# Design review: an antibody Fv against a bacterial cobalt transporter

Target, a bacterial cobalt transporter: MHVTNEDHSHCGCCHDHGHEHEHMHDHEHNEHAHGEQSMDEDTAVLAYMLDHNKHHAQELAVIAKHLREQGKEDAAAQVERGVEDFEKGNMRLSIALSLLK

Starting Fv, heavy and light variable domains: VH: EVQLVESGGGLVQPGGSLRLSCAASGFTFKKHDMHWVRQSPGKGLEWVARIYAEYGTTRYADSVKGRFTISADTSKNTAYLQMNSLRAEDTAIYYCSRESKNYFLQLEYWGQGTLVTVSS VL: DIQMTQSPILLSASVGDRVTITCRASQDEDSIVAWYQQRTNGSPRLLIYSFTTLQSGVPSRFSGSRSGTDFTLTISSLQPEDIADYYCQQASVLGSTFGAGTKVEIK

Predicted structure:
Amino acid sequence: MHVTNEDHSHCGCCHDHGHEHEHMHDHEHNEHAHGEQSMDEDTAVLAYMLDHNKHHAQELAVIAKHLREQGKEDAAAQVERGVEDFEKGNMRLSIALSLLK
Amino acid sequence: EVQLVESGGGLVQPGGSLRLSCAASGFTFKKHDMHWVRQSPGKGLEWVARIYAEYGTTRYADSVKGRFTISADTSKNTAYLQMNSLRAEDTAIYYCSRESKNYFLQLEYWGQGTLVTVSS
Amino acid sequence: DIQMTQSPILLSASVGDRVTITCRASQDEDSIVAWYQQRTNGSPRLLIYSFTTLQSGVPSRFSGSRSGTDFTLTISSLQPEDIADYYCQQASVLGSTFGAGTKVEIK
């Protein structure tokens, strides 16, 4: 188990393999669109981010469980509270996503 | 198409145990929260438990905590509810349900339910 | 914890009527409200989620609204196939509470 919070503040996207680059596709392309495409792009990005946020909240929940198994009660309690805060934030983002529909 | 099929209900005496199954198909099972919700004439709909299948993280209603265990087997796309120390008030139709992927905590698909009767 | 008081318990109306079902939460918490329909011998079916958003495949005569801790499901023009029980649900990250239900029938 390893906490990945580091102060060198690299991009927050967790990297699961070494070779995936953003190749830069930054192109989103094509464009910027007009407002209708902009709304669709924002909706898609929000959904993508929410999926990743849910994944991270689950990882934190597992970390909290492991901390309790190690007897590190105070730290586990803080992580558990953080998981609840992330879950509440994610719930609000999911409401926002539904309103953009 | 998403399908959820519950099984394992039946008649059991108070203090007994029963294990319910929810066989899932038509979606990426490990990426969804699965829920059990029960329905009885006296209490209506009552949420029981949830599990996020990939990570096995769970939450329980206070009324069942310590007696019921939700679990998932991602290799079989199946969620389970192990019910121990059953009481008469646990008599209900038990539904499994899949939470929406993007619209959290809201129960998008439901199975047909399986009846559990706890009676002497 | 959160209590959902749903009213009316029984609603009798004619085809074409506008009908309204209300749920009142006991407290204003970080939570979400959804509405479900359950026909006789059927399973619950999600109608409205995230307070006001219509689930795919649900007729547009159904709508949801919120005012503070009061939540309302409206059927703008009641149809014979709308005979069912209706339930509100208030869900939080810690669990969910359902209203007691409203039976809707055609008189």

The site is helical, with a largely polar stretch around target Lys54, His55 and Gln58, a charged cluster around Glu87 and Lys88, and a hydrophobic surface that includes Met91, Ile95 and Leu97. The heavy chain covers the first and shares the others with the light chain.

Binder residues are marked heavy or light, and numbering runs sequentially along each chain, following no antibody scheme. All structures and binding effects here come from computation, not experiment.

## Step 1: heavy N102F

For this binder, heavy N102F is predicted to help binding. In CDR-H3, the asparagine rests against target Leu97. Phenylalanine keeps that contact, reaches target Ala47 and gains a backbone hydrogen bond to target Ser94. A nonpolar side chain probably suits these nonpolar neighbours better than an amide does. This variant becomes the current lead.

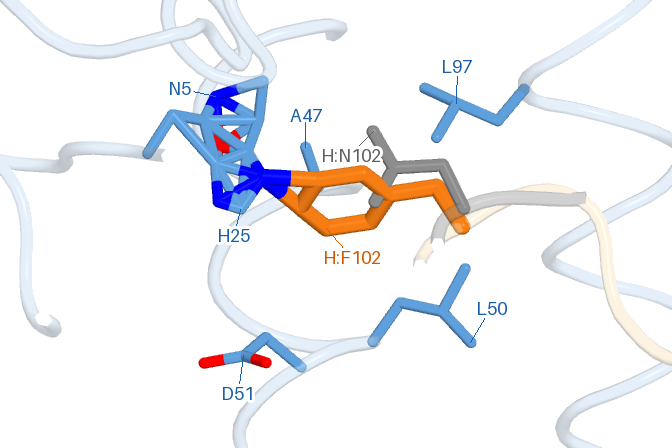
Heavy N102F, with the old side chain in gray, the new one in orange, and target residues including Ala47, Leu50 and Leu97 in blue. In every panel, a dashed line is a polar contact in that particular model; the description keeps to bonds found in a majority of the models.

## Step 2: light Y49H

Grafting light Y49H onto the current lead leaves its predicted grip about the same. This framework tyrosine lies against target Ser98 and hydrogen-bonds to target Lys101, whereas histidine only grazes Ser98. Elsewhere, heavy Phe102 loses its backbone hydrogen bond, while added packing on target Met91 and Glu84 may compensate. The substitution is not kept.

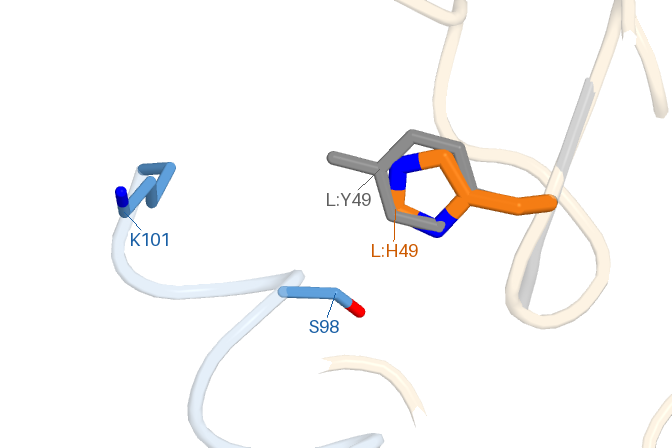
Light Y49H beside target Ser98 and Lys101.

## Step 3: heavy Y55W

Following heavy Y55W, the modelled complex is less stable. The CDR-H2 tyrosine lies across target Gln58, Glu59 and Val62. Tryptophan gives up Val62, although both it and heavy Tyr52 gain hydrogen bonds to target His55. The larger ring may fit this helix surface poorly enough to outweigh those bonds. The current lead stands.

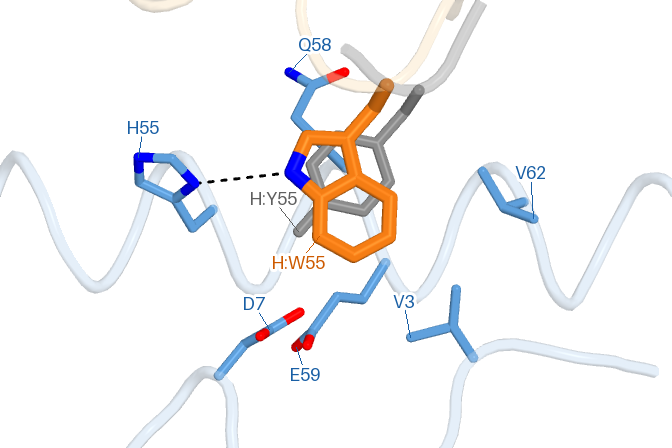
Heavy Y55W with target His55, Gln58, Glu59 and Val62.

## Step 4: light F51W

The computed interaction between the target and the light F51W variant is essentially unaffected. Either ring at this CDR-L2 position rests on target Ile95, suggesting that phenylalanine already covers the available surface. An added contact between light Leu94 and target Glu84 brings no evident benefit, and phenylalanine stays.

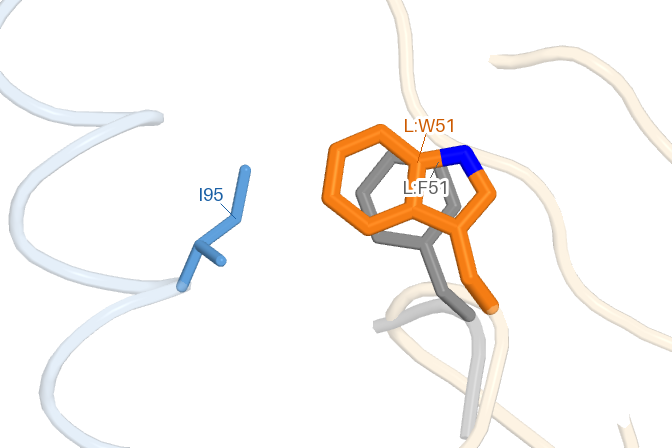
Light F51W next to target Ile95.

## Step 5: heavy Y52S

With heavy Y52S in place, predicted binding is weaker than for the current lead. The CDR-H2 tyrosine presses against target Lys54 and Gln58, while serine hardly reaches Gln58. The binder shifts, and heavy Leu105 leaves target Met91. The ring probably provides support that a short side chain cannot, and it is retained.

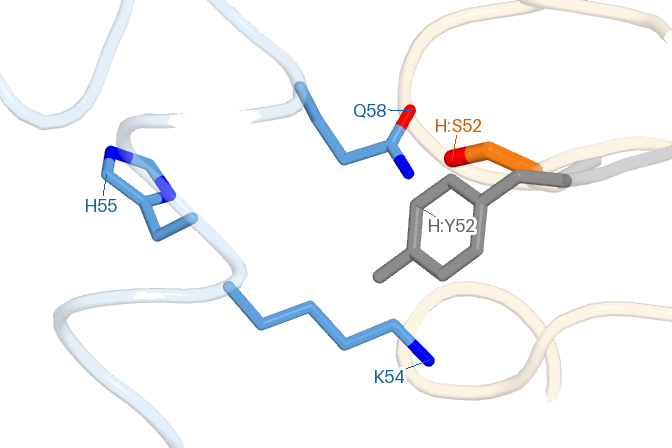
Heavy Y52S with target Lys54, His55 and Gln58.

## Step 6: heavy F102H + heavy Y103E + light V93N

Bearing heavy F102H + heavy Y103E + light V93N, the binder is expected to bind far less strongly. Heavy Phe102 and Tyr103 together cover target Ala47, Leu97, Ser98 and Lys101, but their polar replacements make only glancing contacts. Light Asn93 hydrogen-bonds to target Glu87 and drops the valine's contact with target Lys88.

The binder moves, losing both salt bridges to target Lys54. Lost CDR-H3 packing is a plausible cause, though no substitution is isolated. None is kept.

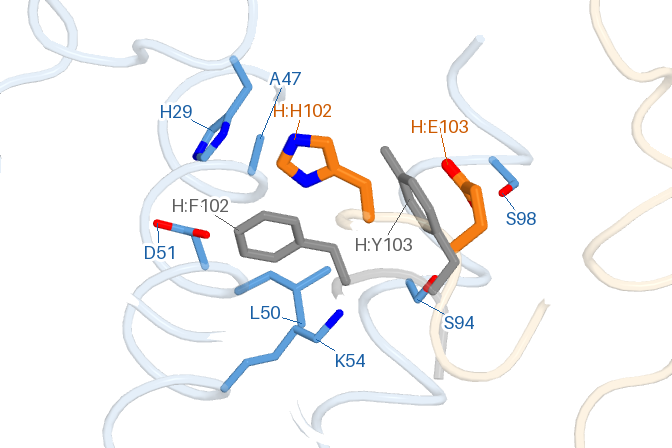
Heavy F102H + heavy Y103E near target Ala47, Lys54, Ser94 and Ser98.

## Step 7: heavy R59Y

Heavy R59Y is predicted to hinder binding severely. The CDR-H2 arginine forms a salt bridge with target Glu87, which tyrosine replaces with a hydrogen bond. With no other contact changing, the likely lesson is that a neutral donor cannot stand in for the positive charge here. Arginine stays.

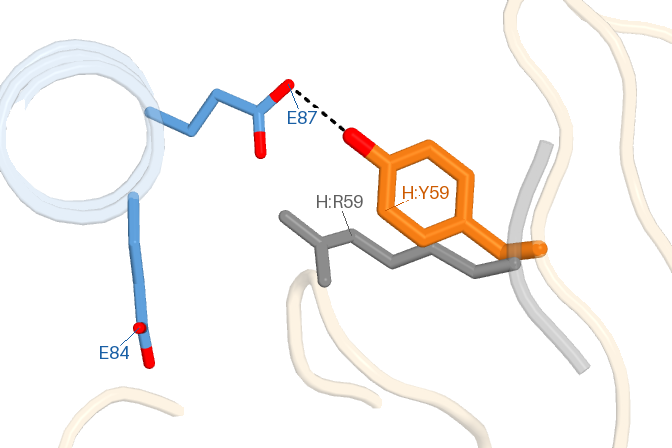
Heavy R59Y beside target Glu84 and Glu87.

## Step 8: heavy K101R + heavy F102Y + light S50R

Adding heavy K101R + heavy F102Y + light S50R to the current lead greatly loosens its modelled grip. Beforehand, heavy Lys101 pairs with target Asp51, heavy Phe102 covers target Ala47 and Leu97, and light Ser50 hydrogen-bonds to target Ser98. The variant cannot be placed reliably on the target, so its contacts offer no explanation. The set is dropped.

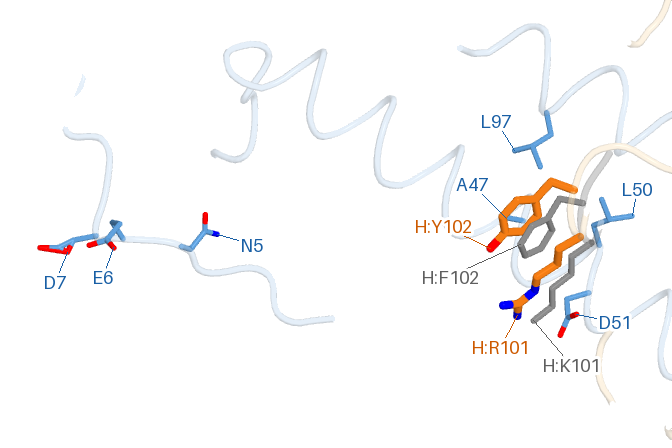
Heavy K101R + heavy F102Y with target Ala47, Leu50, Asp51 and Leu97.

## Step 9: heavy T57H + heavy E99W + heavy F104E

After heavy T57H + heavy E99W + heavy F104E, the complex is predicted to be far less stable. In the current lead, heavy Thr57 hydrogen-bonds to target Gln58, heavy Glu99 pairs with target Lys54, and heavy Phe104 sits among target Leu50, Lys54, Asn90 and Ser94. No trustworthy arrangement emerges for the variant. A buried charge or added bulk could be responsible, but these cannot be separated. The current lead is unchanged.

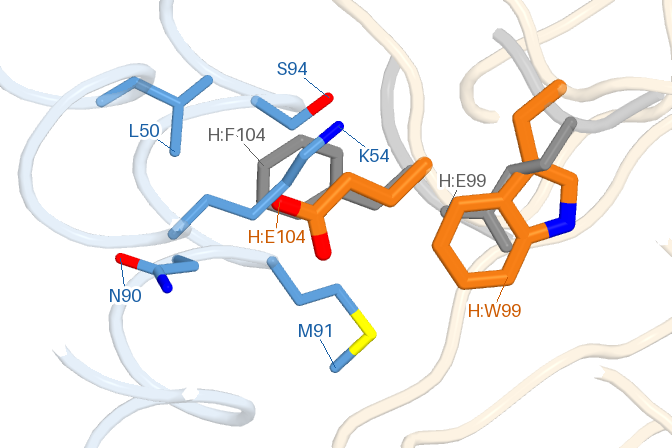
Heavy E99W + heavy F104E with target Leu50, Lys54, Asn90, Met91 and Ser94.

## Step 10: heavy F102L

The predicted interaction with the target is largely unaffected by heavy F102L. Leucine preserves the packing on target Leu97 and the backbone hydrogen bond to target Ser94, without reaching target Ala47. The gain in step 1 therefore seems to depend more on hydrophobic character than on an aromatic ring. Phenylalanine remains.

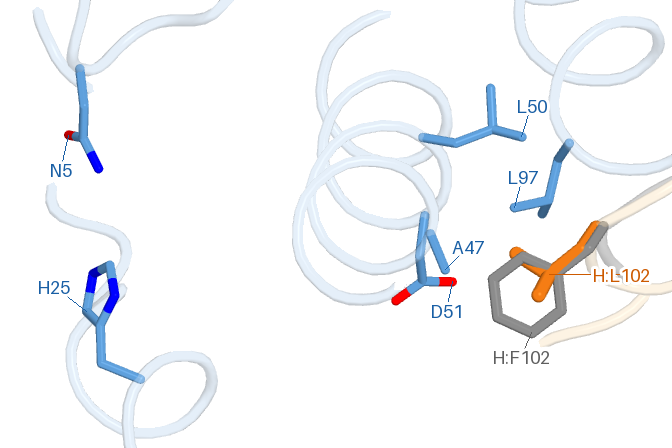
Heavy F102L near target Ala47, Leu50 and Leu97.

## Step 11: heavy F102P

With heavy F102P in place, computed binding is weaker than for the current lead. Proline keeps the backbone bond to target Ser94 but trades target Ala47 and Leu97 for Lys54. As the binder repositions, heavy Tyr103 moves from target Leu97 and Ser98 to Lys54, Glu87 and Asn90, and heavy Glu99 loses its salt bridge. Proline's constrained backbone may pull the loop off the hydrophobic surface. It is not adopted.

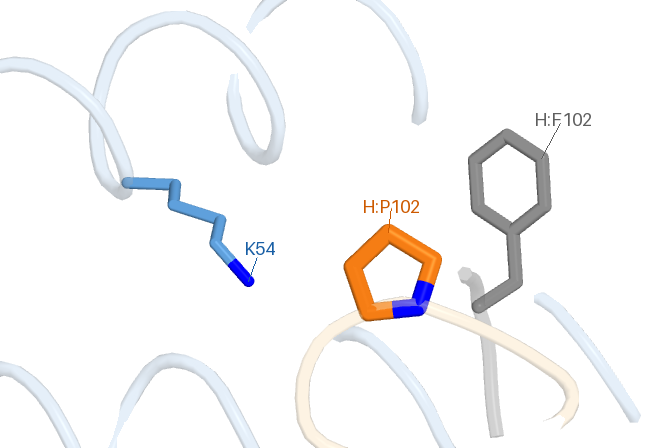
Heavy F102P beside target Lys54.

## Step 12: heavy T57Y

Carrying heavy T57Y, the binder is predicted to bind less strongly. Threonine hydrogen-bonds to target Gln58 and touches target Ala61. Tyrosine contacts both, extends to target Val83 and Glu87, and hydrogen-bonds to Glu87 instead. The wider reach does not pay, perhaps because the Gln58 bond is worth more or the ring crowds its neighbours. Threonine stays.

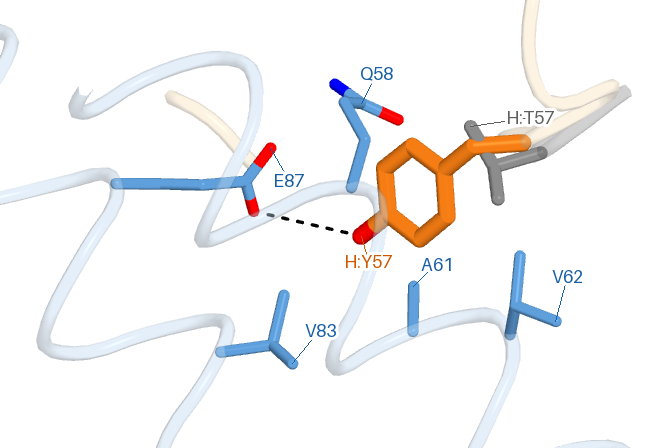
Heavy T57Y with target Gln58, Ala61, Val83 and Glu87.

## Step 13: heavy F102D + heavy Y103F + light S50I

For this binder, heavy F102D + heavy Y103F + light S50I greatly hinders predicted binding. Heavy Asp102 only brushes target Lys54 and Ser94, and heavy Phe103 finds no lasting contact, so both positions leave target Leu97. Light Ile50 exchanges a hydrogen bond for packing on target Ile95 and Ser98.

The binder shifts and both salt bridges to target Lys54 break. The resemblance to step 6 casts suspicion on a polar residue at heavy position 102, without proving it. The set is discarded.

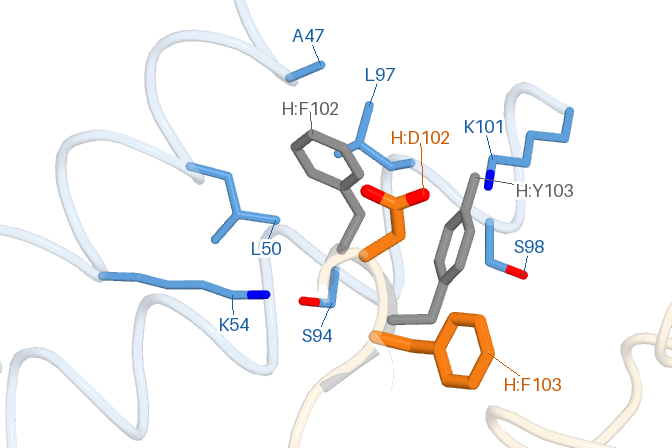
Heavy F102D + heavy Y103F near target Lys54, Ser94, Leu97 and Ser98.

## Step 14: heavy Y103F + light F51R + light V93M

Grafting heavy Y103F + light F51R + light V93M onto the current lead sharply loosens its computed grip. Heavy Phe103 keeps the tyrosine's contacts, but light Arg51 scarcely meets target Ile95, and light Met93 lacks the contact with target Lys88. The binder moves, separating heavy Arg59 from target Glu87. That loss echoes step 7 and may contribute, though no single substitution can be blamed. None carries forward.

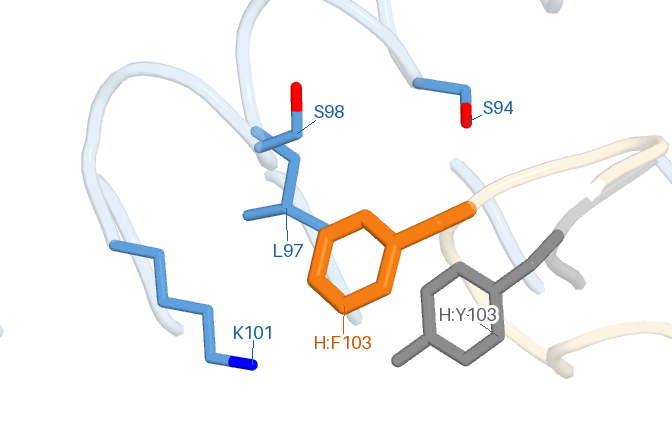
Heavy Y103F with target Ser94, Leu97, Ser98 and Lys101.

## Step 15: heavy Y55L

Following heavy Y55L, the modelled complex is more stable. Leucine stays on target Gln58 and Glu59 and exchanges target Val62 for His55. Heavy Tyr52 and Glu54 also close against that histidine, with the tyrosine forming a hydrogen bond. The same bond appears in step 3, so the benefit more likely comes from snug packing around a smaller side chain. This variant becomes the current lead.

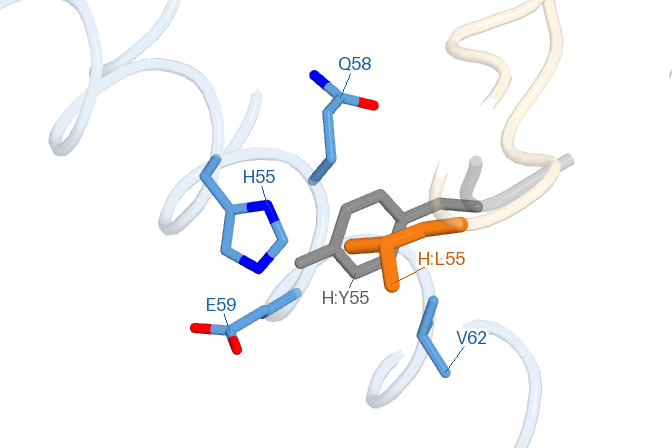
Heavy Y55L with target His55, Gln58, Glu59 and Val62.

## Step 16: heavy D33Y + heavy F104L + light T53N

The predicted interaction benefits from heavy D33Y + heavy F104L + light T53N. In CDR-H1, heavy Tyr33 replaces a salt bridge to target Lys54 with packing on target Lys54 and Gln58 and a hydrogen bond to the latter. Heavy Leu104 keeps the phenylalanine's contacts except target Leu50. Light Asn53 hydrogen-bonds to the backbone of target Ser98, a residue the threonine only skims.

The binder shifts, and target Lys54 loses heavy Glu99 and Tyr52 but gains a backbone hydrogen bond with heavy Lys101. Light Tyr49 leaves target Ser98. Credit belongs to the set as a whole, which is carried forward.

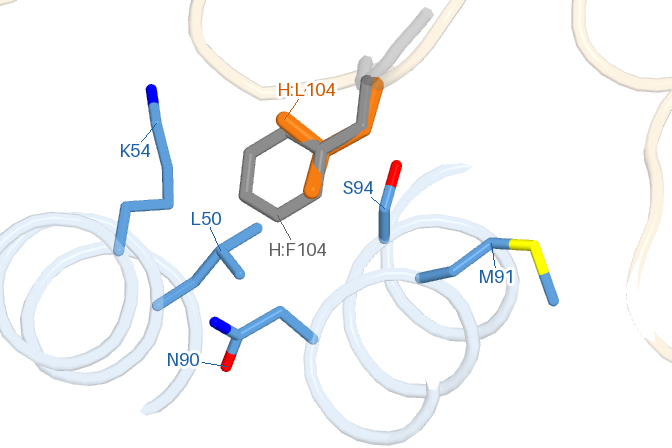
Heavy F104L among target Leu50, Lys54, Asn90, Met91 and Ser94.

## The resulting design

The best design combines heavy D33Y + Y55L + N102F + F104L with light T53N, and its predicted binding is far better than that of the starting Fv.

Final sequence: VH: EVQLVESGGGLVQPGGSLRLSCAASGFTFKKHYMHWVRQSPGKGLEWVARIYAELGTTRYADSVKGRFTISADTSKNTAYLQMNSLRAEDTAIYYCSRESKFYLLQLEYWGQGTLVTVSS VL: DIQMTQSPILLSASVGDRVTITCRASQDEDSIVAWYQQRTNGSPRLLIYSFTNLQSGVPSRFSGSRSGTDFTLTISSLQPEDIADYYCQQASVLGSTFGAGTKVEIK

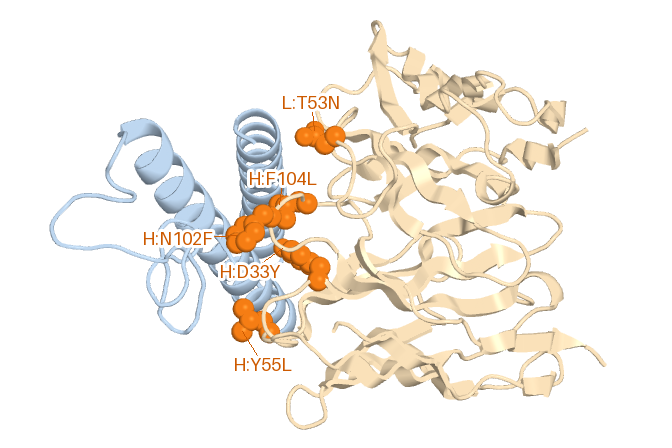
The whole final complex, with the target in pale blue, the binder in pale orange and side chains that differ from the start as orange spheres.

## What this target wants from a binder

The predictions favor a hydrophobic CDR-H3 along target Ser94 and Leu97: phenylalanine or leucine at heavy 102, the tyrosine retained at heavy 103, and a nonpolar residue such as leucine at heavy 104. In CDR-H2, they favor heavy Arg59 paired with target Glu87, with heavy Tyr52, Leu55 and Thr57 fitted around target His55 and Gln58. Either tested aromatic ring at light 51 serves against target Ile95.

Salt bridges to target Lys54 appear replaceable when packing and hydrogen bonds take over, as in the set containing heavy Tyr33. The predictions disfavor proline at heavy 102, serine at heavy 52, tryptophan at heavy 55, and tyrosine at heavy 57 or 59. Polar or acidic replacements across heavy 102 to 104 also look risky, although that evidence comes mostly from combined substitutions.